# Tuning an antibody against a Camelina 14-3-3-like protein

The target is 14-3-3-like protein GF14 iota isoform X1 from Camelina sativa: MSSSGSDKERETFVYMTKLSEQAERYDEMVETMKKVARVNSELTVEERNRLSVGYKNVIRARRASWKIMSSIKQNEECKGNESNVKHIKGYRQKVEDELANICQDILKPH

The starting antibody Fv, numbered sequentially along each chain: VH: QVQLQESGPGLVKPSETLSLTCAVSGYSISRKYIEGWIRQPPGKGLEWIGSIYDKVHPSYNPSLKSRVTISVDTSKNQFSLKLSSVTAADTAVYYCAGISLFVLSFENWGQGTLVTVSS VL: QSVLTQPPSVSAAPGQKVTISCSGSSSNVFFGDLSWYQQLPGTAPKRLIYDGNERASGIPDRFSGSKSGTSATLGITGLQTGDEADYYCGTSLGLLPEVFGGGTKLEIK

Folding the sequences together gives this model.
């Protein structure tokens, strides 16, 4: 059972995924690609590869942020700025939680 | 310091189940780490067996998937490998290894334990 | 079976430079989180390089990594007899490491 409206909706999501990839908006790319998976059909090989690329970029961004926070934390520790170190740890924890959420999402069936 | 140490029988009979445990210290098994098993037959290369994320998300080498179970015991901070229906081809040094989510490579390795499958 | 291909062996004299290649099918190398591991005789593997070109902690800068297309390269300069080991590339086809190369034996002559 398929619908012309459902097929057009899926095609729109696929197109938007390609646009977000070109715009380097990878969080949106992944979310839009998930919408493709929810429409009543399986992802093609190309679509699965695109989702994988999206996830890798989203992960890369969080890992880069984590490295930056770690560098800033070390610098503030050397200065003895204990209050700032506490704030940096909190913000790094937020990035760590985001990365963990992304990793859990990848391991779920799509 | 992060340390991983394998334990278990060094000799397993054909058709039985190989069972190993890895004790982890220096971090707690959590959703920020991935735990894995790798093996190396004598004189051969490394083979990834499988990994487990956040206690409940295993991923297995397709060539071994039907015979492999990886599990976690958080109360002991340990994770385990079971490989069923073993043959001589499963004779290898078995390594446990850990990955932080932030690096995504096998950062920490156990020393390895030889398991021989022999009648 | 390895989807990552490495030469079985390479050799060089002390003080020289060597490179070890790692080639993969299609997207494994280009999109993977590629790492290099050193395994000295009788020991567990040790990570040298992660994410293609990042040195692991405590690894001297004479070890380097790079990626280009479907190929990755480990470079070692100023070779020492203690570098005689097996070297493996490994990559993740997603988040988790899933694949190792066949390994390359480095002989120092």
């Amino acid at each position: 059972m398929s619908s012309s409206g459902s097929d057009k909706e899926r095609e729109t999501f696929v197109y938007m995924t390609k646009l977000s990839e070109q715009a380097e908006r990878y969080d949106e790319m992944v979310e839009t690609m998930k919408k493709v998976a929810r429409v009543n059909s399986e992802l093609t090989v190309e679509e699965r590869n695109r989702l994988s690329v999206g996830y890798k970029n989203v992960i890369r961004a969080r890992r880069a942020s984590w490295k930056i926070m770690s560098s800033i934390k070390q610098n503030e520790e050397c200065k003895g700025n204990e209050s700032n170190v506490k704030h940096i740890k909190g913000y790094r924890q937020k990035v760590e939680d985001e990365l963990a959420n992304i990793c859990q999402d990848i391991l779920k069936p799509h | 310091q992060v340390q991983l140490q394998e334990s278990g029988p060094g000799l397993v009979k054909p058709s039985e189940t190989l069972s190993l445990t890895c004790a982890v210290s220096g971090y707690s098994i959590s959703r920020k780490y991935i735990e894995g098993w790798i093996r190396q037959p004598p004189g051969k290369g490394l083979e990834w067996i499988g990994s487990i994320y956040d206690k409940v998300h295993p991923s297995y080498n397709p060539s071994l998937k039907s015979r492999v179970t990886i599990s976690v015991d958080t109360s002991k901070n340990q994770f385990s490998l079971k490989l069923s229906s073993v043959t001589a081809a499963d004779t290898a040094v078995y390594y446990c290894a850990g990955i932080s989510l932030f690096v995504l490579s096998f950062e920490n390795w156990g020393q390895g334990t030889l398991v021989t499958v022999s009648s | 079976q390895s989807v990552l291909t490495q030469p079985p062996s390479v050799s060089a004299a002390p003080g020289q430079k060597v490179t070890i290649s790692c080639s993969g099918s299609s997207s494994n190398v280009f999109f993977g989180d590629l790492s290099w591991y050193q395994q000295l005789p009788g020991t567990a593997p040790k990570r040298l390089i992660y994410d293609g070109n990042e040195r692991a902690s405590g690894i001297p800068d004479r070890f380097s990594g790079s990626k280009s297309g479907t190929s990755a390269t480990l470079g070692i300069t100023g070779l020492q007899t203690g570098d005689e080991a097996d070297y493996y590339c490994g990559t993740s086809l997603g988040l988790l490491p899933e694949v190792f190369g066949g390994g390359t034996k480095l002989e120092i002559k």

All structures here are computed, so every effect on binding is a prediction, not a measurement.

## 1. Does heavy-chain D54→F + H57→L + V103→R, with light-chain D33→N, make the binder stickier?

No, it is predicted to be less sticky. The mutations remove negative charge from CDR-H2 and CDR-L1, make CDR-H2 greasier and add a positive charge to CDR-H3. Neither this variant nor the starting design docks convincingly, so contacts cannot explain the drop. The starting design remains the template, the best design so far.

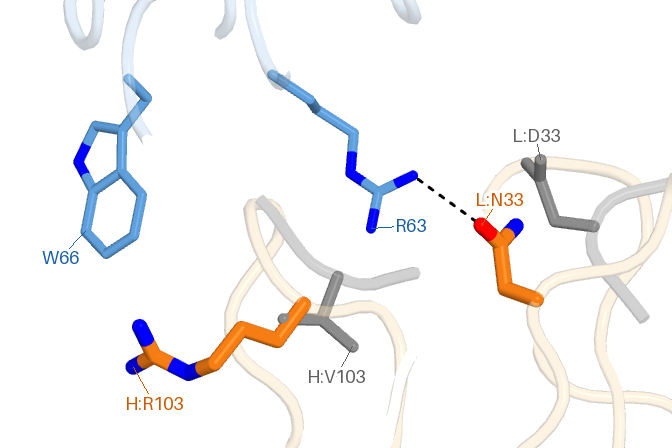
Heavy-chain V103→R and light-chain D33→N with target R63 and W66; old side chains are gray, new ones orange and target residues blue. In every panel, a dashed line is a polar contact in that particular model; the text follows the consensus of the predictions, so the two can differ.

## 2. If the binder carried heavy-chain Y53→W + F102→E + L104→S, with light-chain L93→M, would binding get stronger?

No, it is expected to weaken. Two hydrophobic CDR-H3 side chains turn polar, while CDR-H2 gains a larger ring and CDR-L3 a more flexible side chain. Losing hydrophobic surface could hurt, but the binder's placement is still uncertain and no single mutation can be blamed.

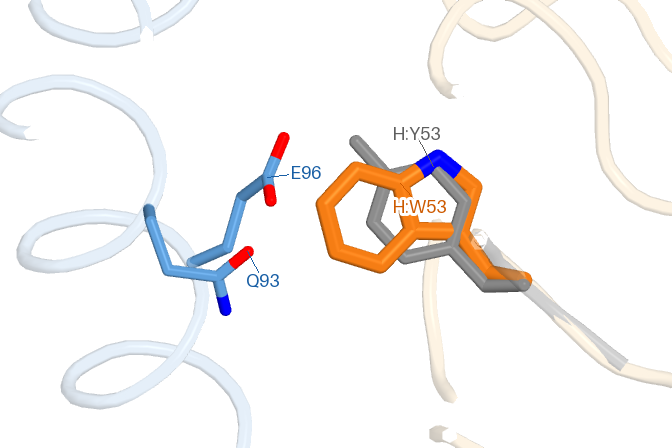
Heavy-chain Y53→W with target Q93 and E96, the old binder laid onto the new pose.

## 3. Is heavy-chain V103→L worth making?

Not for binding, as no change is expected. Leucine adds one carbon and keeps this CDR-H3 position hydrophobic. The model cannot place the binder reliably with either residue, and the template keeps valine.

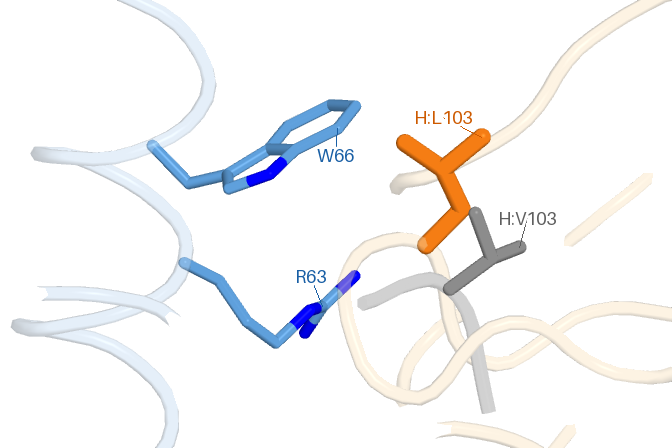
Heavy-chain V103→L with target R63 and W66.

## 4. Does binding get worse or better with heavy-chain R31→G?

Worse, most likely. Glycine strips a long, positively charged side chain from CDR-H1 and allows the backbone more freedom. Either effect might matter, though without a dependable pose neither can be tied to a lost contact. The arginine stays.

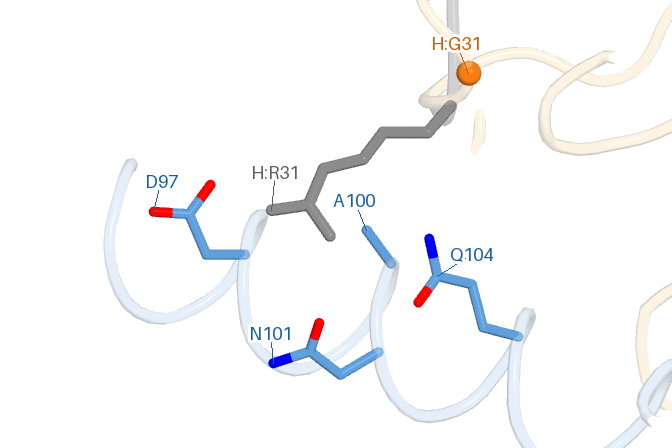
Heavy-chain R31→G with target D97, A100, N101 and Q104.

## 5. Does heavy-chain K32→R + D54→R + L101→K, with light-chain Y50→R, make the binder stickier?

No, the prediction is less sticky. Basic side chains replace an acid in CDR-H2, a leucine in CDR-H3 and a framework tyrosine, while CDR-H1 swaps one base for another. The much more positive binder still finds no clear docking position, so the cause remains open and the template is unchanged.

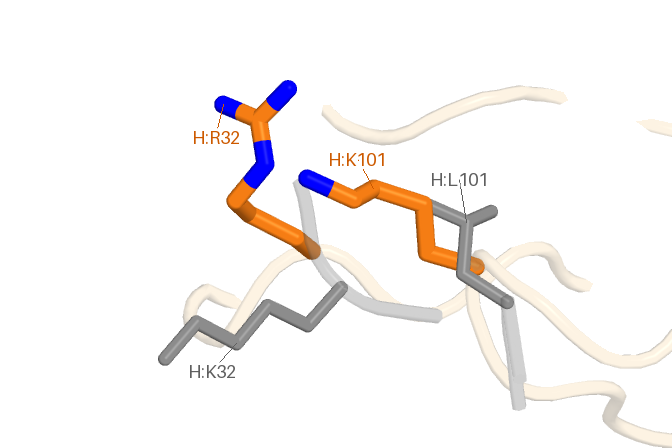
Heavy-chain L101→K and K32→R, the old binder laid onto the new pose, with no target residue close enough to draw.

## 6. If the binder carried light-chain F31→Y, would binding get stronger?

Yes, it is predicted to get stronger. Tyrosine adds a hydroxyl to this CDR-L1 ring, and the binder now settles into a defined pose on the target's helices. Y31 itself makes no consistent contact with the target, so its contacts do not account for the gain. This variant becomes the template.

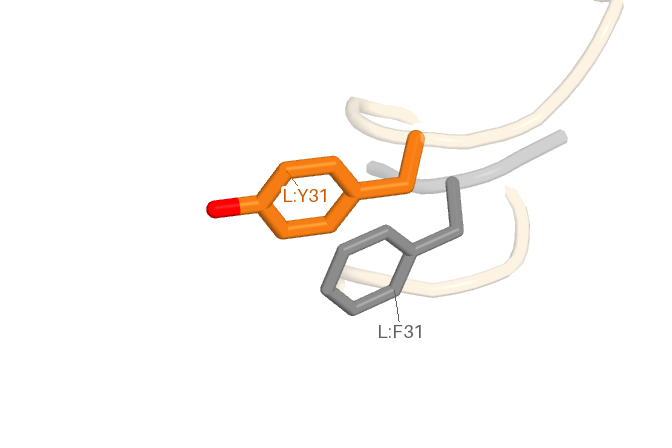
Light-chain F31→Y, the old binder laid onto the new pose, with no target residue close enough to draw.

## 7. Is heavy-chain Y53→K worth making?

Probably not, since binding is predicted to fall sharply. In the template, this CDR-H2 tyrosine lies against target C103, Q104 and L107. With lysine, the model no longer settles on a pose. A flexible, charged side chain is presumably a poor substitute for a broad ring on this largely nonpolar patch, and the tyrosine stays.

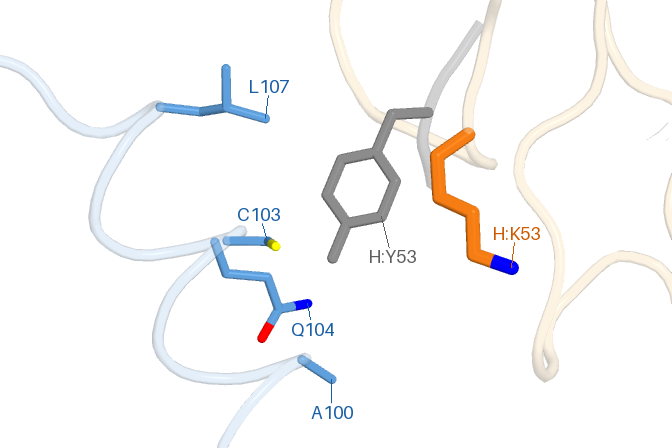
Heavy-chain Y53→K with target A100, C103, Q104 and L107, the variant laid onto the earlier design's pose.

## 8. Does binding get worse or better with heavy-chain H57→Y?

Most likely neither. The CDR-H2 histidine rests on target L107, and tyrosine keeps that contact while reaching target K108 too. Elsewhere, heavy-chain K32 gains a hydrogen bond to target Q93, but heavy-chain R31 loses its salt bridge to target D97. These changes may cancel out. The template keeps histidine.

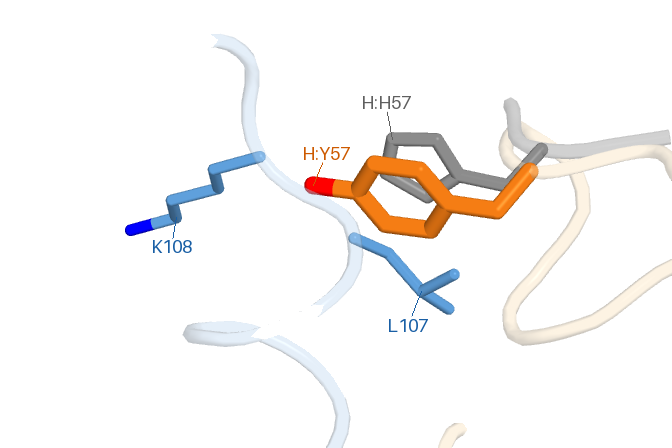
Heavy-chain H57→Y with target L107 and K108.

## 9. Does light-chain D51→E make the binder stickier?

No, it is modelled as less sticky. The CDR-L2 aspartate forms salt bridges with target R63 and K67, whereas the glutamate variant cannot be placed with confidence. The charge is the same, which suggests that length matters: one extra methylene may push the carboxylate out of position between the basic side chains. Aspartate stays.

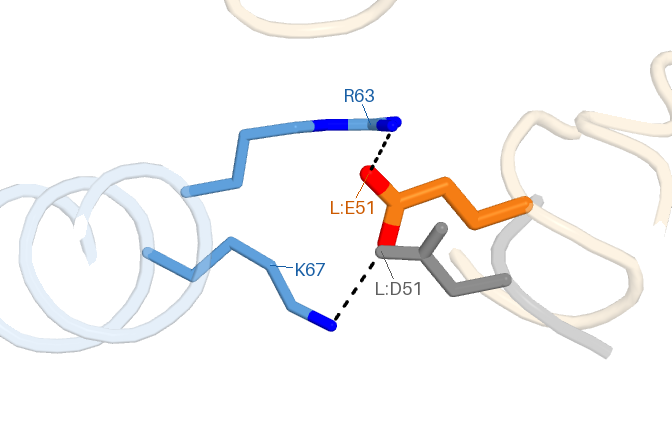
Light-chain D51→E with target R63 and K67.

## 10. If the binder carried heavy-chain F102→W, would binding get stronger?

Yes, it is predicted to get much stronger. The CDR-H3 phenylalanine touches target W66, E96 and L99, and its backbone hydrogen-bonds to target R63. Tryptophan keeps all of this except the L99 contact, while light-chain L95 newly meets target L107.

The larger indole may cover W66 and E96 more fully, or seat the neighboring loops better. A residue can evidently touch fewer partners and still be favored. W102 joins the template.

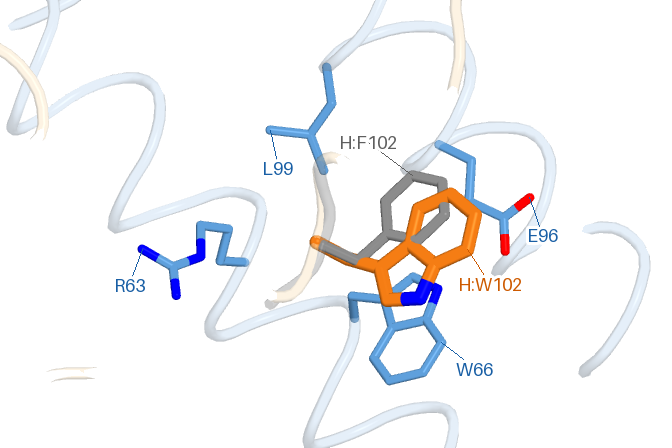
Heavy-chain F102→W with target R63, W66, E96 and L99.

## 11. Is light-chain E54→D worth making?

Not for binding, which is expected to stay about the same. Either acid at this CDR-L2 position forms a salt bridge with target K67, so length seems less critical than at light-chain 51. Light-chain Y31 gains a backbone hydrogen bond to target R60, but light-chain K67 comes near that same positive residue, and light-chain L95 loses touch with target L107. The template is unchanged.

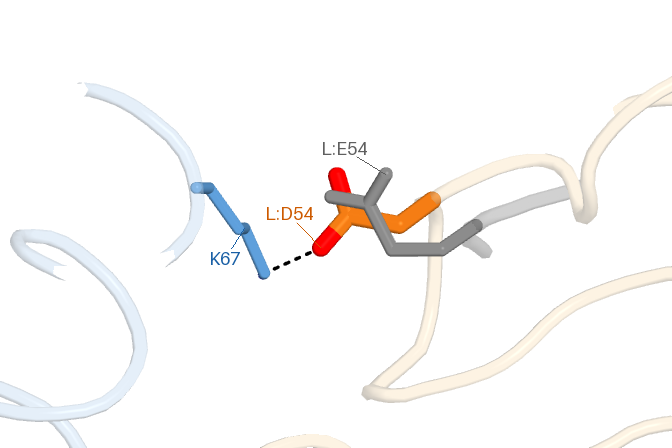
Light-chain E54→D with target K67.

## 12. Does binding get worse or better with heavy-chain Y53→N?

Far worse, most likely. The tyrosine's contacts with target C103, Q104 and L107 give way to an uncertain pose. Asparagine is neutral, so charge alone is unlikely to explain the earlier lysine result. Both replacements lack the aromatic ring, which points to its broad packing surface as the feature that matters. Tyrosine stays.

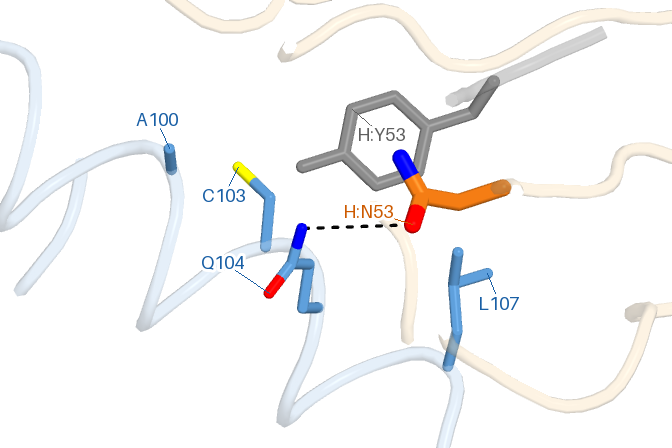
Heavy-chain Y53→N with target A100, C103, Q104 and L107.

## 13. Does light-chain Y50→Q make the binder stickier?

No, it is predicted to be about equally sticky. This framework tyrosine only grazes target K67, and glutamine brushes target R63 and K67 just as lightly. Light-chain K67 again approaches the like charge of target R60. Losing a ring seems to cost little when it has so little contact to begin with. The mutation is not carried forward.

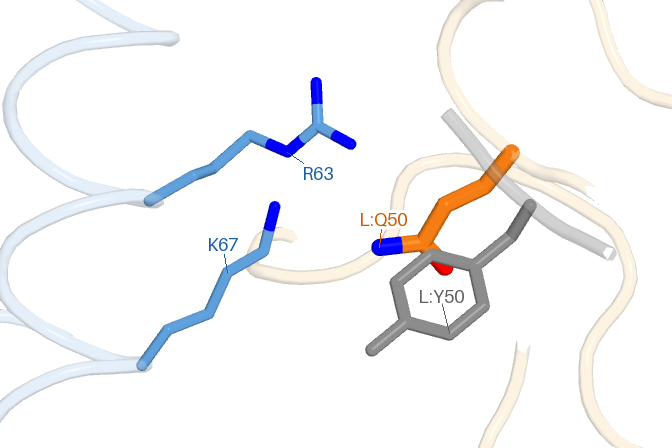
Light-chain Y50→Q with target R63 and K67.

## 14. If the binder carried heavy-chain K32→Y + E107→G, with light-chain V29→P + E54→D, would binding get stronger?

Yes, the model expects it to strengthen. In CDR-H1, heavy-chain K32 lies against target E96 and forms salt bridges with E96 and D97. Tyrosine gives up the charge but hydrogen-bonds to target Q93 and D97, with its ring against E96, D97 and A100.

Heavy-chain 107 in CDR-H3 has no lasting target contact as either residue, and light-chain P29 in CDR-L1 just skims target K56. Light-chain D54 keeps the salt bridge to target K67, while light-chain D33 loses one to target R63.

The tyrosine is a plausible contributor, but only E54→D has been tried alone, with little effect, so the gain belongs to the set. All four mutations enter the template.

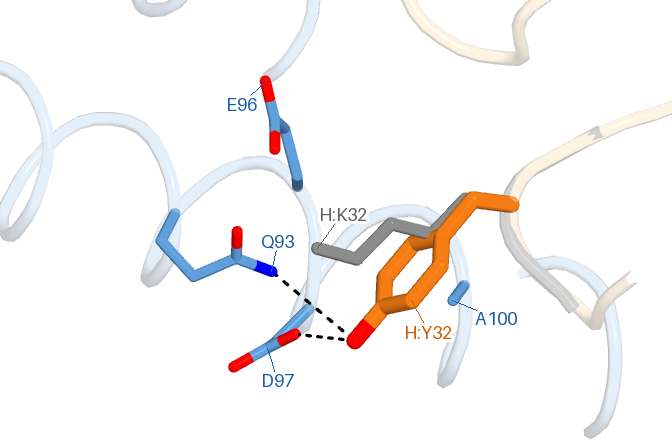
Heavy-chain K32→Y with target Q93, E96, D97 and A100.

## 15. Is heavy-chain W102→F worth making?

Probably not, as binding is predicted to fall. Phenylalanine regains the contact with target L99 and keeps those with R63, W66 and E96. Light-chain Y31 also picks up a backbone hydrogen bond to target R60. Even so, tryptophan is now favored in two backgrounds, which supports the idea that the larger ring fits this site better. W102 stays.

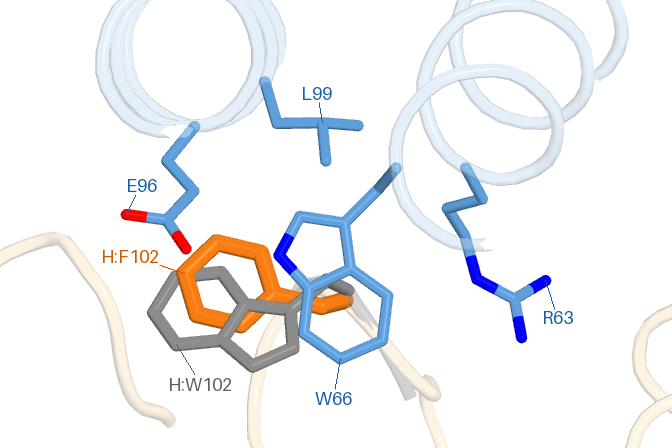
Heavy-chain W102→F with target R63, W66, E96 and L99.

## 16. Does binding get worse or better with light-chain E98→F?

Better, most likely. An aromatic ring replaces an acid in CDR-L3, yet neither keeps a contact with the target. The effect may be indirect, perhaps through how the loop is supported, but the contacts do not explain it. The mutation is kept.

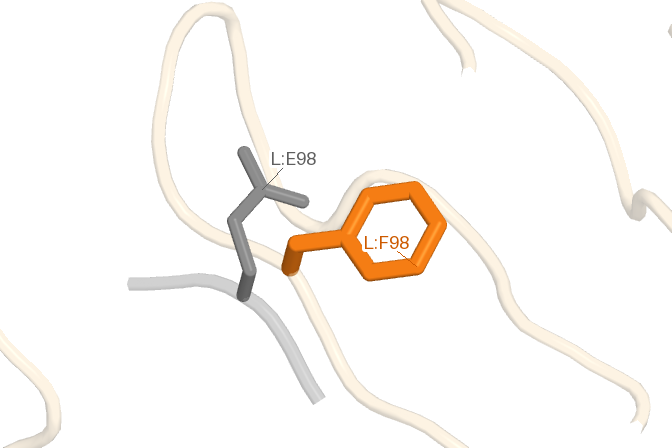
Light-chain E98→F, with no target residue close enough to draw.

## What does this target want from a binder?

Variant 16 is the best design overall, with a confidently modelled interface and far better predicted binding than the start. It carries heavy-chain K32→Y + F102→W + E107→G and light-chain V29→P + F31→Y + E54→D + E98→F.

Its sequence is: VH: QVQLQESGPGLVKPSETLSLTCAVSGYSISRYYIEGWIRQPPGKGLEWIGSIYDKVHPSYNPSLKSRVTISVDTSKNQFSLKLSSVTAADTAVYYCAGISLWVLSFGNWGQGTLVTVSS VL: QSVLTQPPSVSAAPGQKVTISCSGSSSNPFYGDLSWYQQLPGTAPKRLIYDGNDRASGIPDRFSGSKSGTSATLGITGLQTGDEADYYCGTSLGLLPFVFGGGTKLEIK

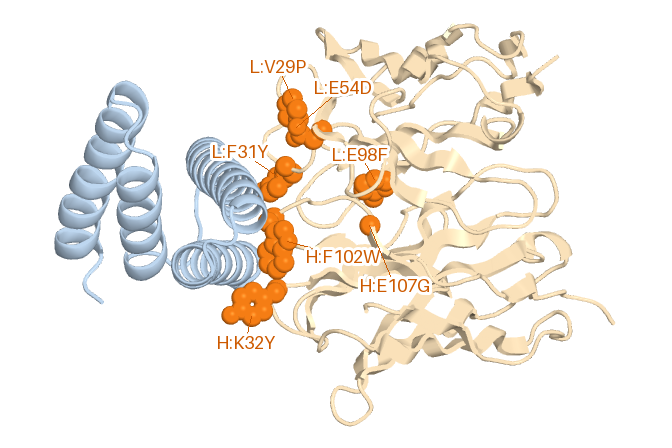
The whole final complex, with the target pale blue, the binder pale orange and side chains that differ from the start as orange spheres.

The predictions favor aromatic rings at two heavy-chain positions: tryptophan at 102, against target W66 and E96, and tyrosine at 53, over target C103, Q104 and L107. Leucines extend the nonpolar contact, with heavy-chain L101 on target L99, A100 and C103, and light-chain L95 on target C103, I106 and L107. Light-chain Y31, favored over phenylalanine, ends up against target K56 and I59.

Around these, the modelled interface matches polar groups. Target R63 and K67 pair with light-chain D51, where the short acid is preferred, and K67 also pairs with light-chain 54, where either acid serves. R63 additionally hydrogen-bonds to the backbone of heavy-chain W102 and V103. On the acidic side, heavy-chain R31 forms a salt bridge with target D97 and hydrogen-bonds to N101 and Q104. Heavy-chain Y32 adds hydrogen bonds to target Q93 and D97, and heavy-chain D54 one to target Q104.

The predictions argue against replacing heavy-chain Y53 with lysine or asparagine, shrinking heavy-chain W102, stripping the side chain from heavy-chain R31 or lengthening light-chain D51. They leave more freedom at heavy-chain 57 and light-chain 50, where the single mutations tried make little difference.